The target is subunit IIB of a PTS sugar transporter from Leptotrichiaceae: MKRIKILFVCGAGLGSSFACQMTTEDVLKKLGISNYELEHSDISSCLSLNPDVIITAENFKNQFEKFNVPDGIKIIYLKNIVSKLEIEEKIKQIKF

The starting binder is a nanobody, numbered sequentially along its chain: QVQLQESGGGLVQAGGSLRLSCAASERNFIINAMGWFRQAPGREREFLAQISWSTGSTYYAESVKDRTTISRDNAKNTVYLEMNNLNADDTGIYFCAALAENRDTPGVGKMYWGQGTQVTVSS

Folding the sequences together gives this model.
């Protein structure tokens, strides 16, 4: 079974992603999703890492709209990077 | 591999303070951020605080931010957690974590975990 590559993308310094990753892992566990790999990158490197899913903060949406993101990559924008409810709702919209 | 060693745990009186440290030992890695988590018996692991390694910017969980301080010493590759006014609900295993990238694959960060150190708050 192929592992799902989930990439957390932050601004410079990668500084806020611990809380988001832990919240996301809690949600994935609740949903029974176990076959995944988690990595972190900055915005400039994110497409070269070939992720299946990008998780990032909503305030980076304008920067991402400048990219030609391939159709196969799903992007989740979070208003609250530590909200279990928001993360669960948006992960459920993605068909794994 | 980034190796993390927590210290400073143990038995603490209610109303007291804890001070934990976590030293990162690594050769071919860049530390981007370090942080602290905890896990009480029968509960899920809980984020407490993180600090950016380059800027020193901090982020705290709302439930503990009024009594918790994270700090760093870049020269010693060490992160610290201070928490005051402890109570029984603060009992648990405290974990250090680091977000780091391998110098051979720049731009790719991964999270690394310490073994954890037990903190027990007694009356």
């Amino acid at each position: 079974m192929k592992r799902i590559k989930i990439l957390f993308v932050c601004g410079a310094g990668l500084g806020s992603s611990f809380a988001c990753q832990m919240t996301t892992e809690d949600v994935l566990k609740k949903l029974g999703i176990s076959n995944y790999e988690l990595e972190h990158s900055d915005i400039s490197s994110c497409l070269s890492l070939n992720p299946d899913v990008i998780i990032t903060a909503e305030n980076f949406k304008n920067q991402f709209e400048k990219f030609n993101v391939p159709d196969g990559i799903k992007i989740i924008y979070l208003k609250n990077i530590v909200s279990k409810l928001e993360i669960e709702e948006k992960i459920k919209q993605i068909k794994f | 591999q980034v190796q993390l060693q927590e210290s400073g745990g143990g038995l603490v009186q209610a109303g007291g303070s804890l001070r934990l440290s976590c030293a990162a030992s690594e050769r071919n890695f860049i530390i981007n951020a370090m942080g602290w988590f905890r896990q009480a018996p029968g509960r899920e692991r809980e984020f407490l605080a993180q600090i950016s390694w380059s800027t020193g910017s901090t982020y705290y969980a709302e439930s503990v931010k009024d009594r918790t301080t994270i700090s760093r010493d870049n020269a010693k590759n060490t992160v610290y957690l201070e928490m005051n006014n402890l109570n029984a609900d603060d009992t648990g295993i405290y974990f250090c974590a680091a977000l780091a990238e391998n110098r051979d694959t720049p731009g790719v960060g991964k999270m690394y975990w310490g073994q954890g150190t037990q903190v027990t708050v007694s009356s």

The target site combines helical residues (Phe18, Gln21, Met22, Leu49), a strand from Glu37 to Ser41, and a loop around Gly15. The binder's framework covers Phe18 and Met22, while its CDR3 runs along the strand. All structures and effects here are computed predictions, not measurements. Each trial mutates the parent sequence, meaning the best binder so far.

Predicted effect on affinity, tyrosine 59 to leucine with leucine 99 to proline: detrimental. Tyr59 in CDR2 has no stable contact, whereas Leu99 in CDR3 rests against the target's Leu14, Phe18 and His40. The mutant cannot be placed reliably. Proline may disturb that packing, though the mutations are not separated.

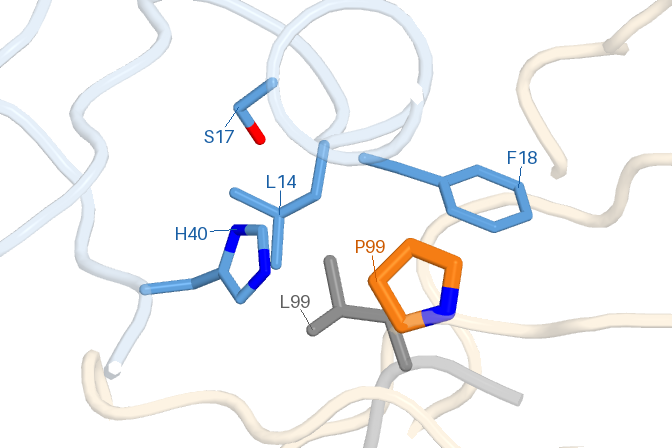
Leucine 99 to proline near Leu14, Phe18 and His40, with the old side chain gray, the new one orange and target residues blue. These views use one predicted model apiece and draw its polar contacts as dashes; the text counts only contacts that most of the models share.

Substituting arginine 103 to tyrosine and valine 108 to proline is predicted to reduce affinity. Arg103 has no lasting contact, but Val108 lies against the target's Glu39 and Leu49. The binding mode becomes uncertain, perhaps because proline constrains CDR3 beside the strand.

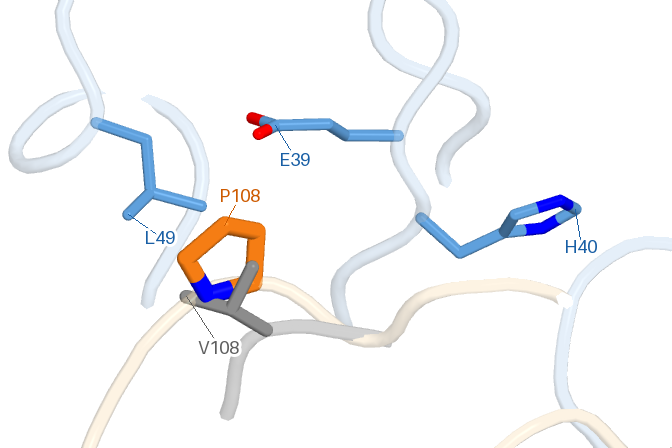
Valine 108 to proline, with target Glu39, His40 and Leu49.

Let's talk about glycine 109 to arginine. It helps predicted binding. The backbone hydrogen bond to the target's His40 survives, and the new side chain adds packing against that histidine, a likely source of the gain. The binder's Gln50 also picks up a hydrogen bond to the target's Phe18 backbone. This becomes the parent sequence.

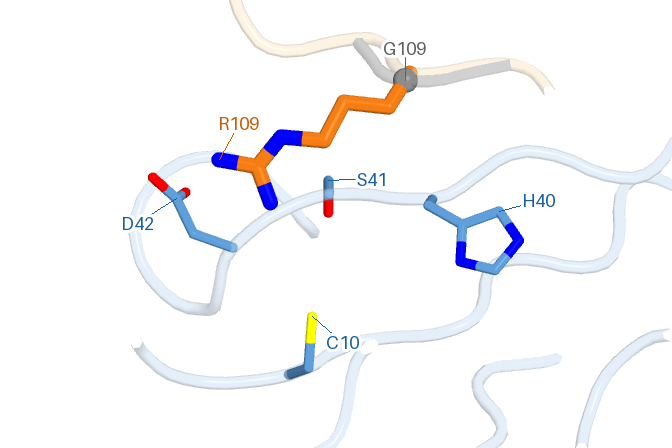
Glycine 109 to arginine, with target His40, Ser41 and Asp42.

Expected effect on affinity, leucine 99 to tyrosine with arginine 109 to isoleucine: strongly detrimental. Both original residues touch the target's His40, and Leu99 also meets Phe18. With no dependable model of the mutant complex, I cannot apportion the loss.

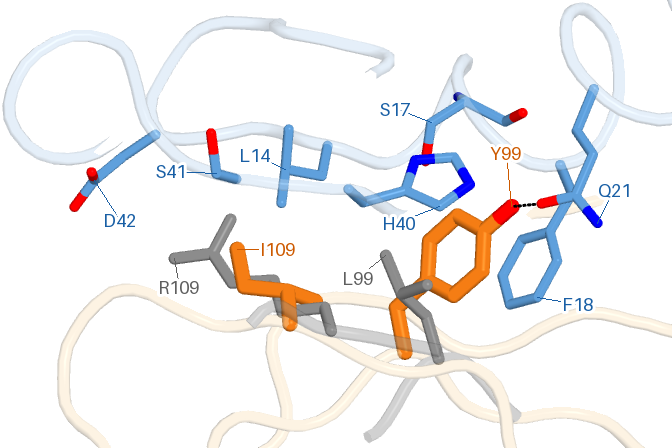
Leucine 99 to tyrosine and arginine 109 to isoleucine, with target Phe18 and His40.

The double substitution of leucine 99 to arginine and arginine 109 to serine reduces computed affinity. Arg99 still reaches the target's Phe18 and His40. Ser109 keeps the backbone bond but gives up the packing on His40, which may account for part of the drop.

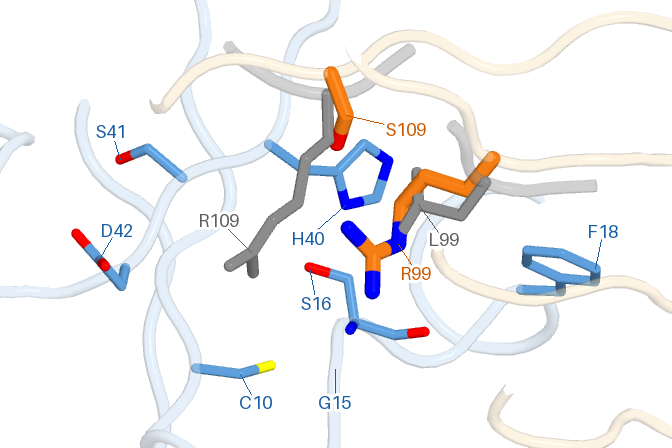
Leucine 99 to arginine and arginine 109 to serine, with target Phe18 and His40.

Let's talk about methionine 111 to tyrosine. It hurts predicted binding. Met111 fits against the target's Phe18 and Gln21, whereas the tyrosine variant finds no convincing placement. A rigid ring may be too bulky here.

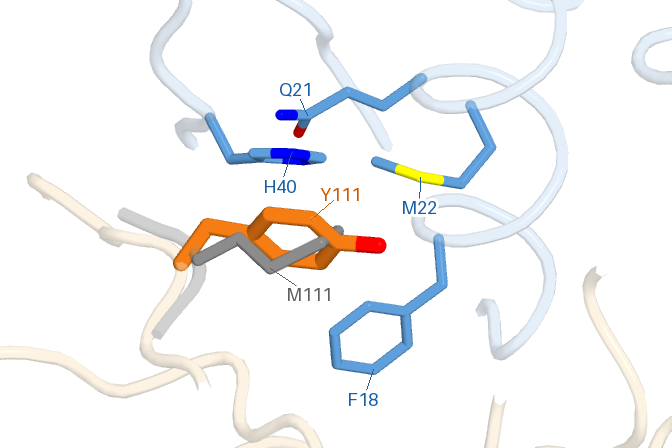
Methionine 111 to tyrosine, with target Phe18, Gln21 and Met22.

Modelled effect on affinity, leucine 99 to tyrosine with glycine 107 to leucine: strongly detrimental. Gly107 only skims the target's His40, Ser41, Ser45 and Leu49, and the mutant's orientation is unresolved. Both Tyr99 variants fare badly, suggesting crowding beside Phe18, although neither tests tyrosine alone.

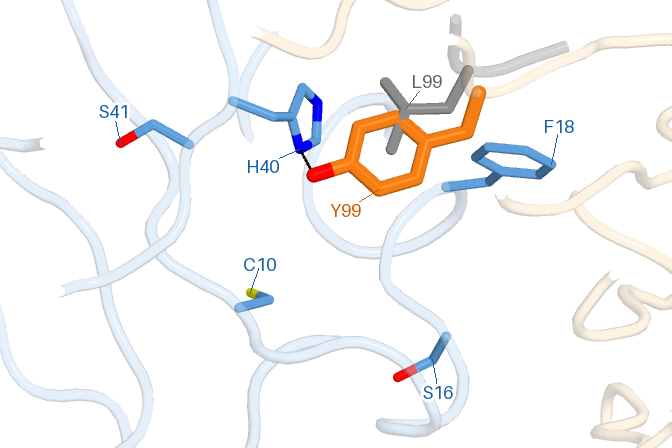
Leucine 99 to tyrosine, with target Phe18 and His40.

The glycine 35 to aspartate substitution is expected to reduce affinity. This CDR1 glycine grazes the target's Phe18, and the mutant yields no trustworthy complex. Burying a carboxylate against an aromatic ring is probably costly.

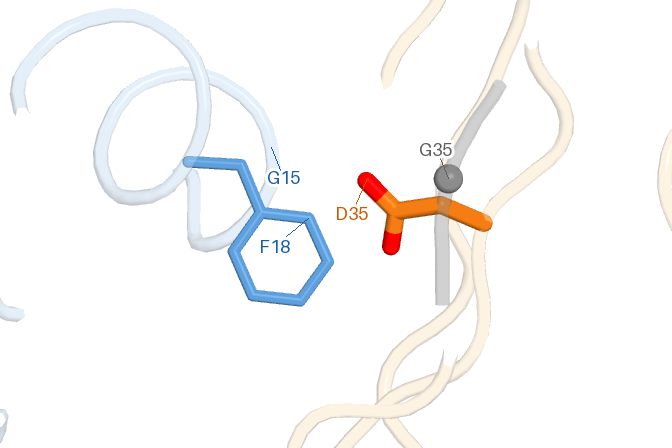
Glycine 35 to aspartate, with target Gly15 and Phe18.

Let's talk about glycine 35 to isoleucine with serine 57 to tyrosine. The pair hurts predicted binding badly. Small residues that brush the target's Phe18 and Gly13, respectively, become bulky, and the docking turns uncertain. Either could be short of room.

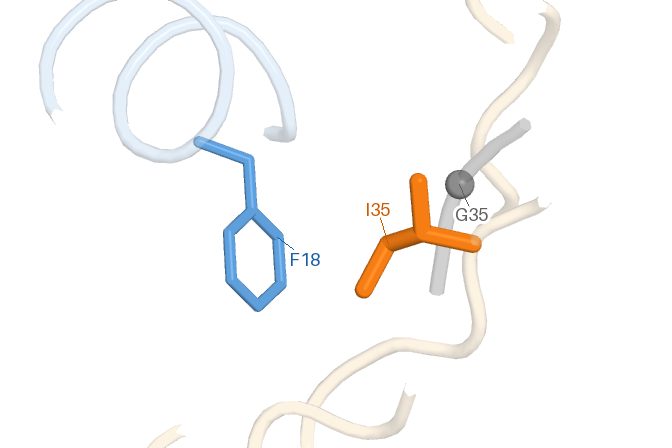
Glycine 35 to isoleucine, with target Phe18.

Effect on affinity, alanine 98 to lysine: essentially none expected. Both residues make only glancing contact with the target's Phe18, so the side chain probably points elsewhere. The parent sequence keeps alanine.

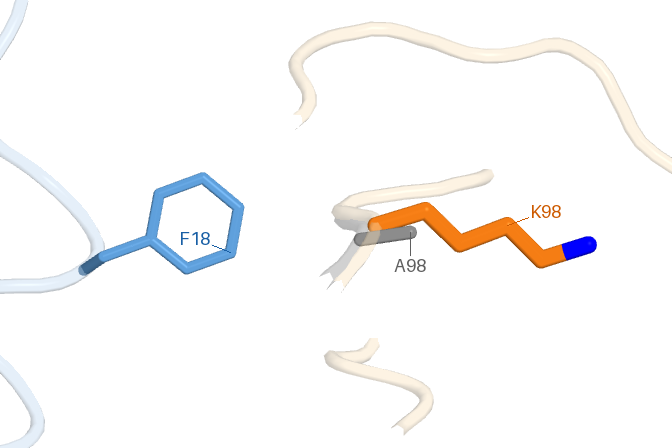
Alanine 98 to lysine, with target Phe18.

Substituting lysine 110 to arginine and methionine 111 to isoleucine enhances predicted affinity. Arg110 preserves the salt bridge to the target's Glu39, Ile111 preserves the packing on Phe18 and Gln21, and the binder's Ala97 regains contact with Phe18. These similar contacts do not reveal which mutation matters. Both are carried forward.

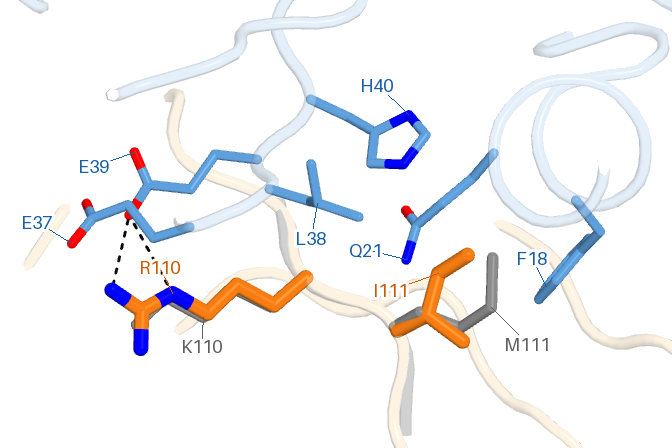
Lysine 110 to arginine and methionine 111 to isoleucine, with target Phe18, Gln21 and Glu39.

Let's talk about leucine 99 to arginine with isoleucine 111 back to methionine. Together they hurt modelled binding severely. The packing partners are unchanged, and Arg99 even adds a hydrogen bond to the target's Ser17, so the contacts do not explain the loss. Partly burying a charge beside Phe18 is one possibility.

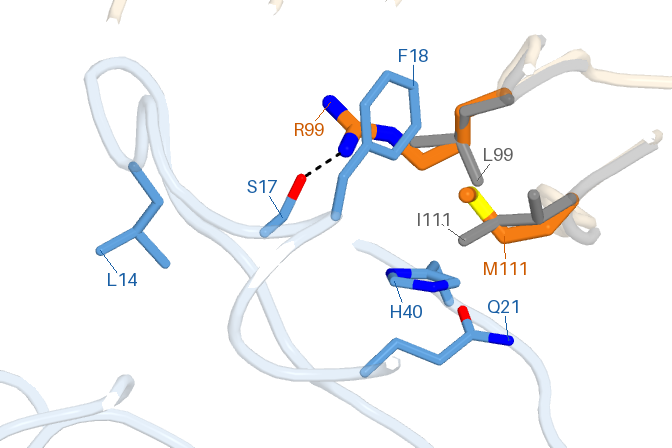
Leucine 99 to arginine and isoleucine 111 to methionine, with target Ser17, Phe18 and Gln21.

Predicted effect on affinity, valine 108 to arginine: beneficial. Arginine retains valine's packing on the target's Glu39 and Leu49 and adds a salt bridge to Glu39. Its long aliphatic stem and charged tip seem to suit this mixed surface. Arg108 joins the parent sequence.

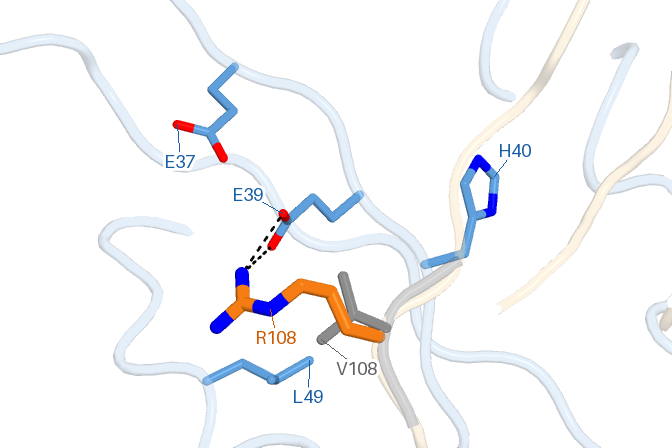
Valine 108 to arginine, with target Glu39 and Leu49.

The double substitution of leucine 99 to isoleucine and arginine 108 to tyrosine sharply reduces computed affinity. Ile99 keeps the target's Phe18 but loses Leu14 and His40, while Tyr108 trades the Glu39 salt bridge for a hydrogen bond. The binder's Arg110 also loses a bridge that it makes to the target's Glu37 in the parent sequence. Both packing and charge pairing appear to suffer.

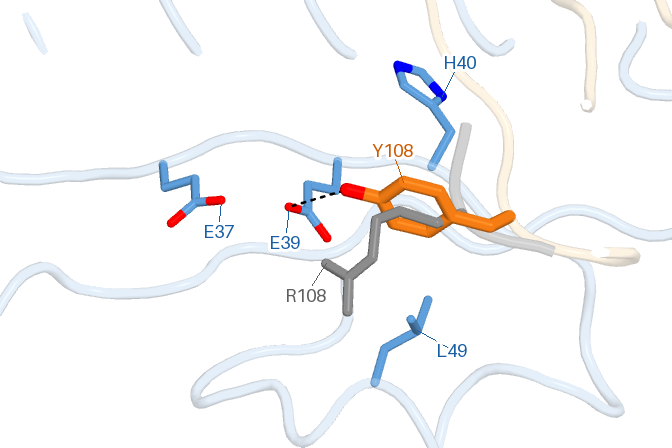
Arginine 108 to tyrosine, with target Glu37, Glu39 and Leu49.

Let's talk about arginine 109 to glutamate. It greatly hurts predicted binding. Glutamate still touches the target's His40, but the backbone hydrogen bond goes, as do the binder's Arg110 bridge to Glu37 and its packing on Glu39. I suspect repulsion from the target's Glu39 and Asp42 shifts the loop.

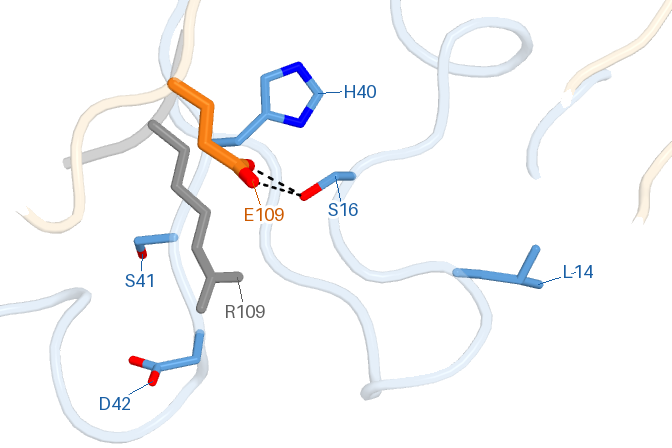
Arginine 109 to glutamate, with target His40, Ser41 and Asp42.

Expected effect on affinity, glycine 107 to serine with arginine 110 to serine: detrimental. Ser107 gains a hydrogen bond to the target's Ser45, but Ser110 leaves Glu37 and Glu39 without its salt bridges. The lost charge pairing probably outweighs the new bond.

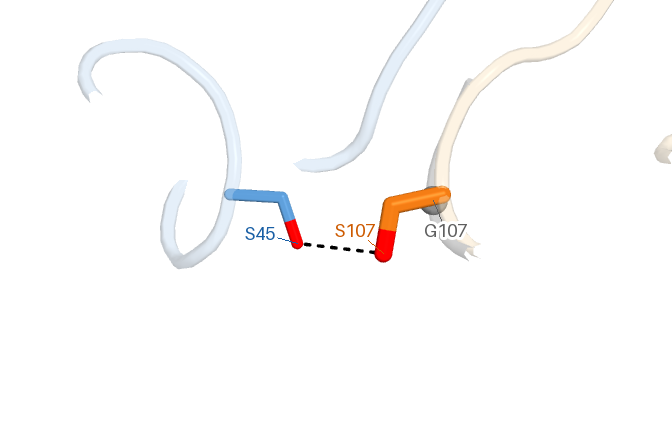
Glycine 107 to serine, with target Ser45.

Substituting glycine 35 to serine and aspartate 104 to glutamine is predicted to enhance affinity. Ser35 sits against the target's Phe18, which glycine only grazes, so a small neutral side chain may fill a gap. Position 104 has no persistent contact either way, though shedding a negative charge could also help. Both enter the parent sequence.

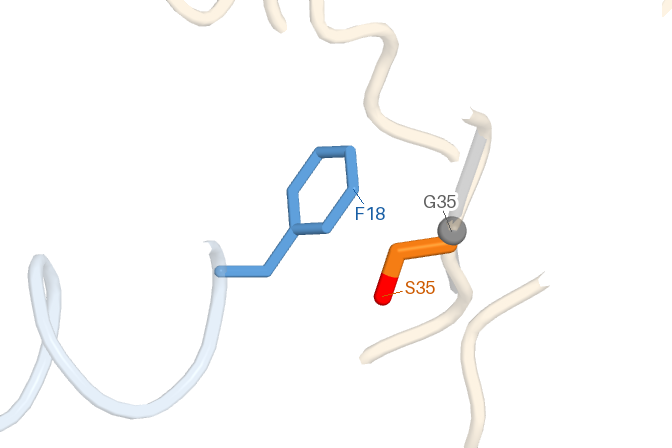
Glycine 35 to serine, with target Phe18.

Let's talk about serine 35 back to glycine with arginine 108 to leucine. This hurts computed binding. Contact with the target's Phe18 loosens, and Leu108 touches Glu39 and Leu49 without a salt bridge. The binder's Glu44 also loses its bridge to the target's Lys84. Either mutation could be responsible, and the parent sequence stands.

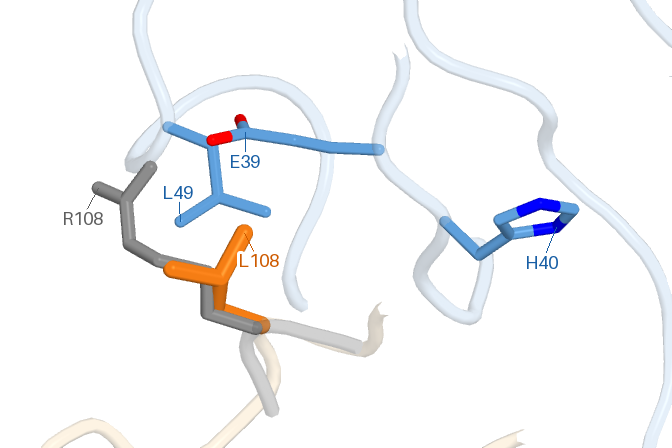
Arginine 108 to leucine, with target Glu39 and Leu49.

The best design carries Ser35, Gln104, Arg108, Arg109, Arg110 and Ile111, and is predicted to bind far better than the start, with a confidently modelled interface: QVQLQESGGGLVQAGGSLRLSCAASERNFIINAMSWFRQAPGREREFLAQISWSTGSTYYAESVKDRTTISRDNAKNTVYLEMNNLNADDTGIYFCAALAENRQTPGRRRIYWGQGTQVTVSS

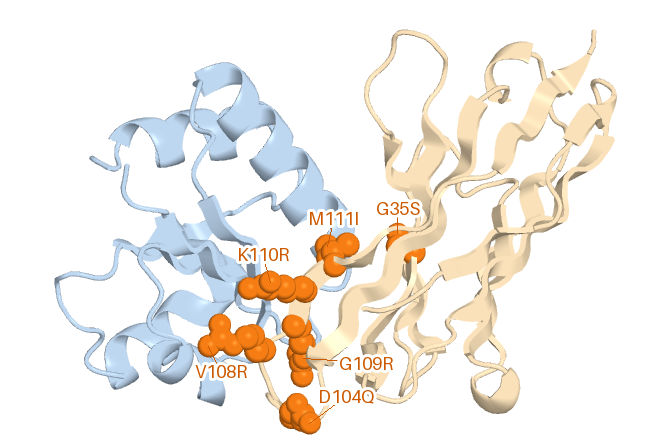
The final complex, target pale blue and binder pale orange, with side chains that differ from the start as orange spheres.

The predictions favor a snug, uncharged cradle for the target's Phe18, built from the binder's Ala33, Ser35, Phe37, Phe47, Ala97, Leu99 and Ile111, with Gln50 hydrogen bonding to the adjacent target backbone. Position 35 seems to want something small and neutral, 99 leucine, and 111 an aliphatic side chain.

Along the target's acidic strand, they favor long, positive side chains. The binder's Arg108 pairs with Glu39, Arg110 with Glu37 and Glu39, and Arg109 with Asp42 while keeping its backbone bond to His40. The models argue against acids at binder positions 35 and 109, tyrosine at 111, and giving up those arginines. Every variant replacing Leu99 or introducing a CDR3 proline also fares worse, though always alongside another mutation.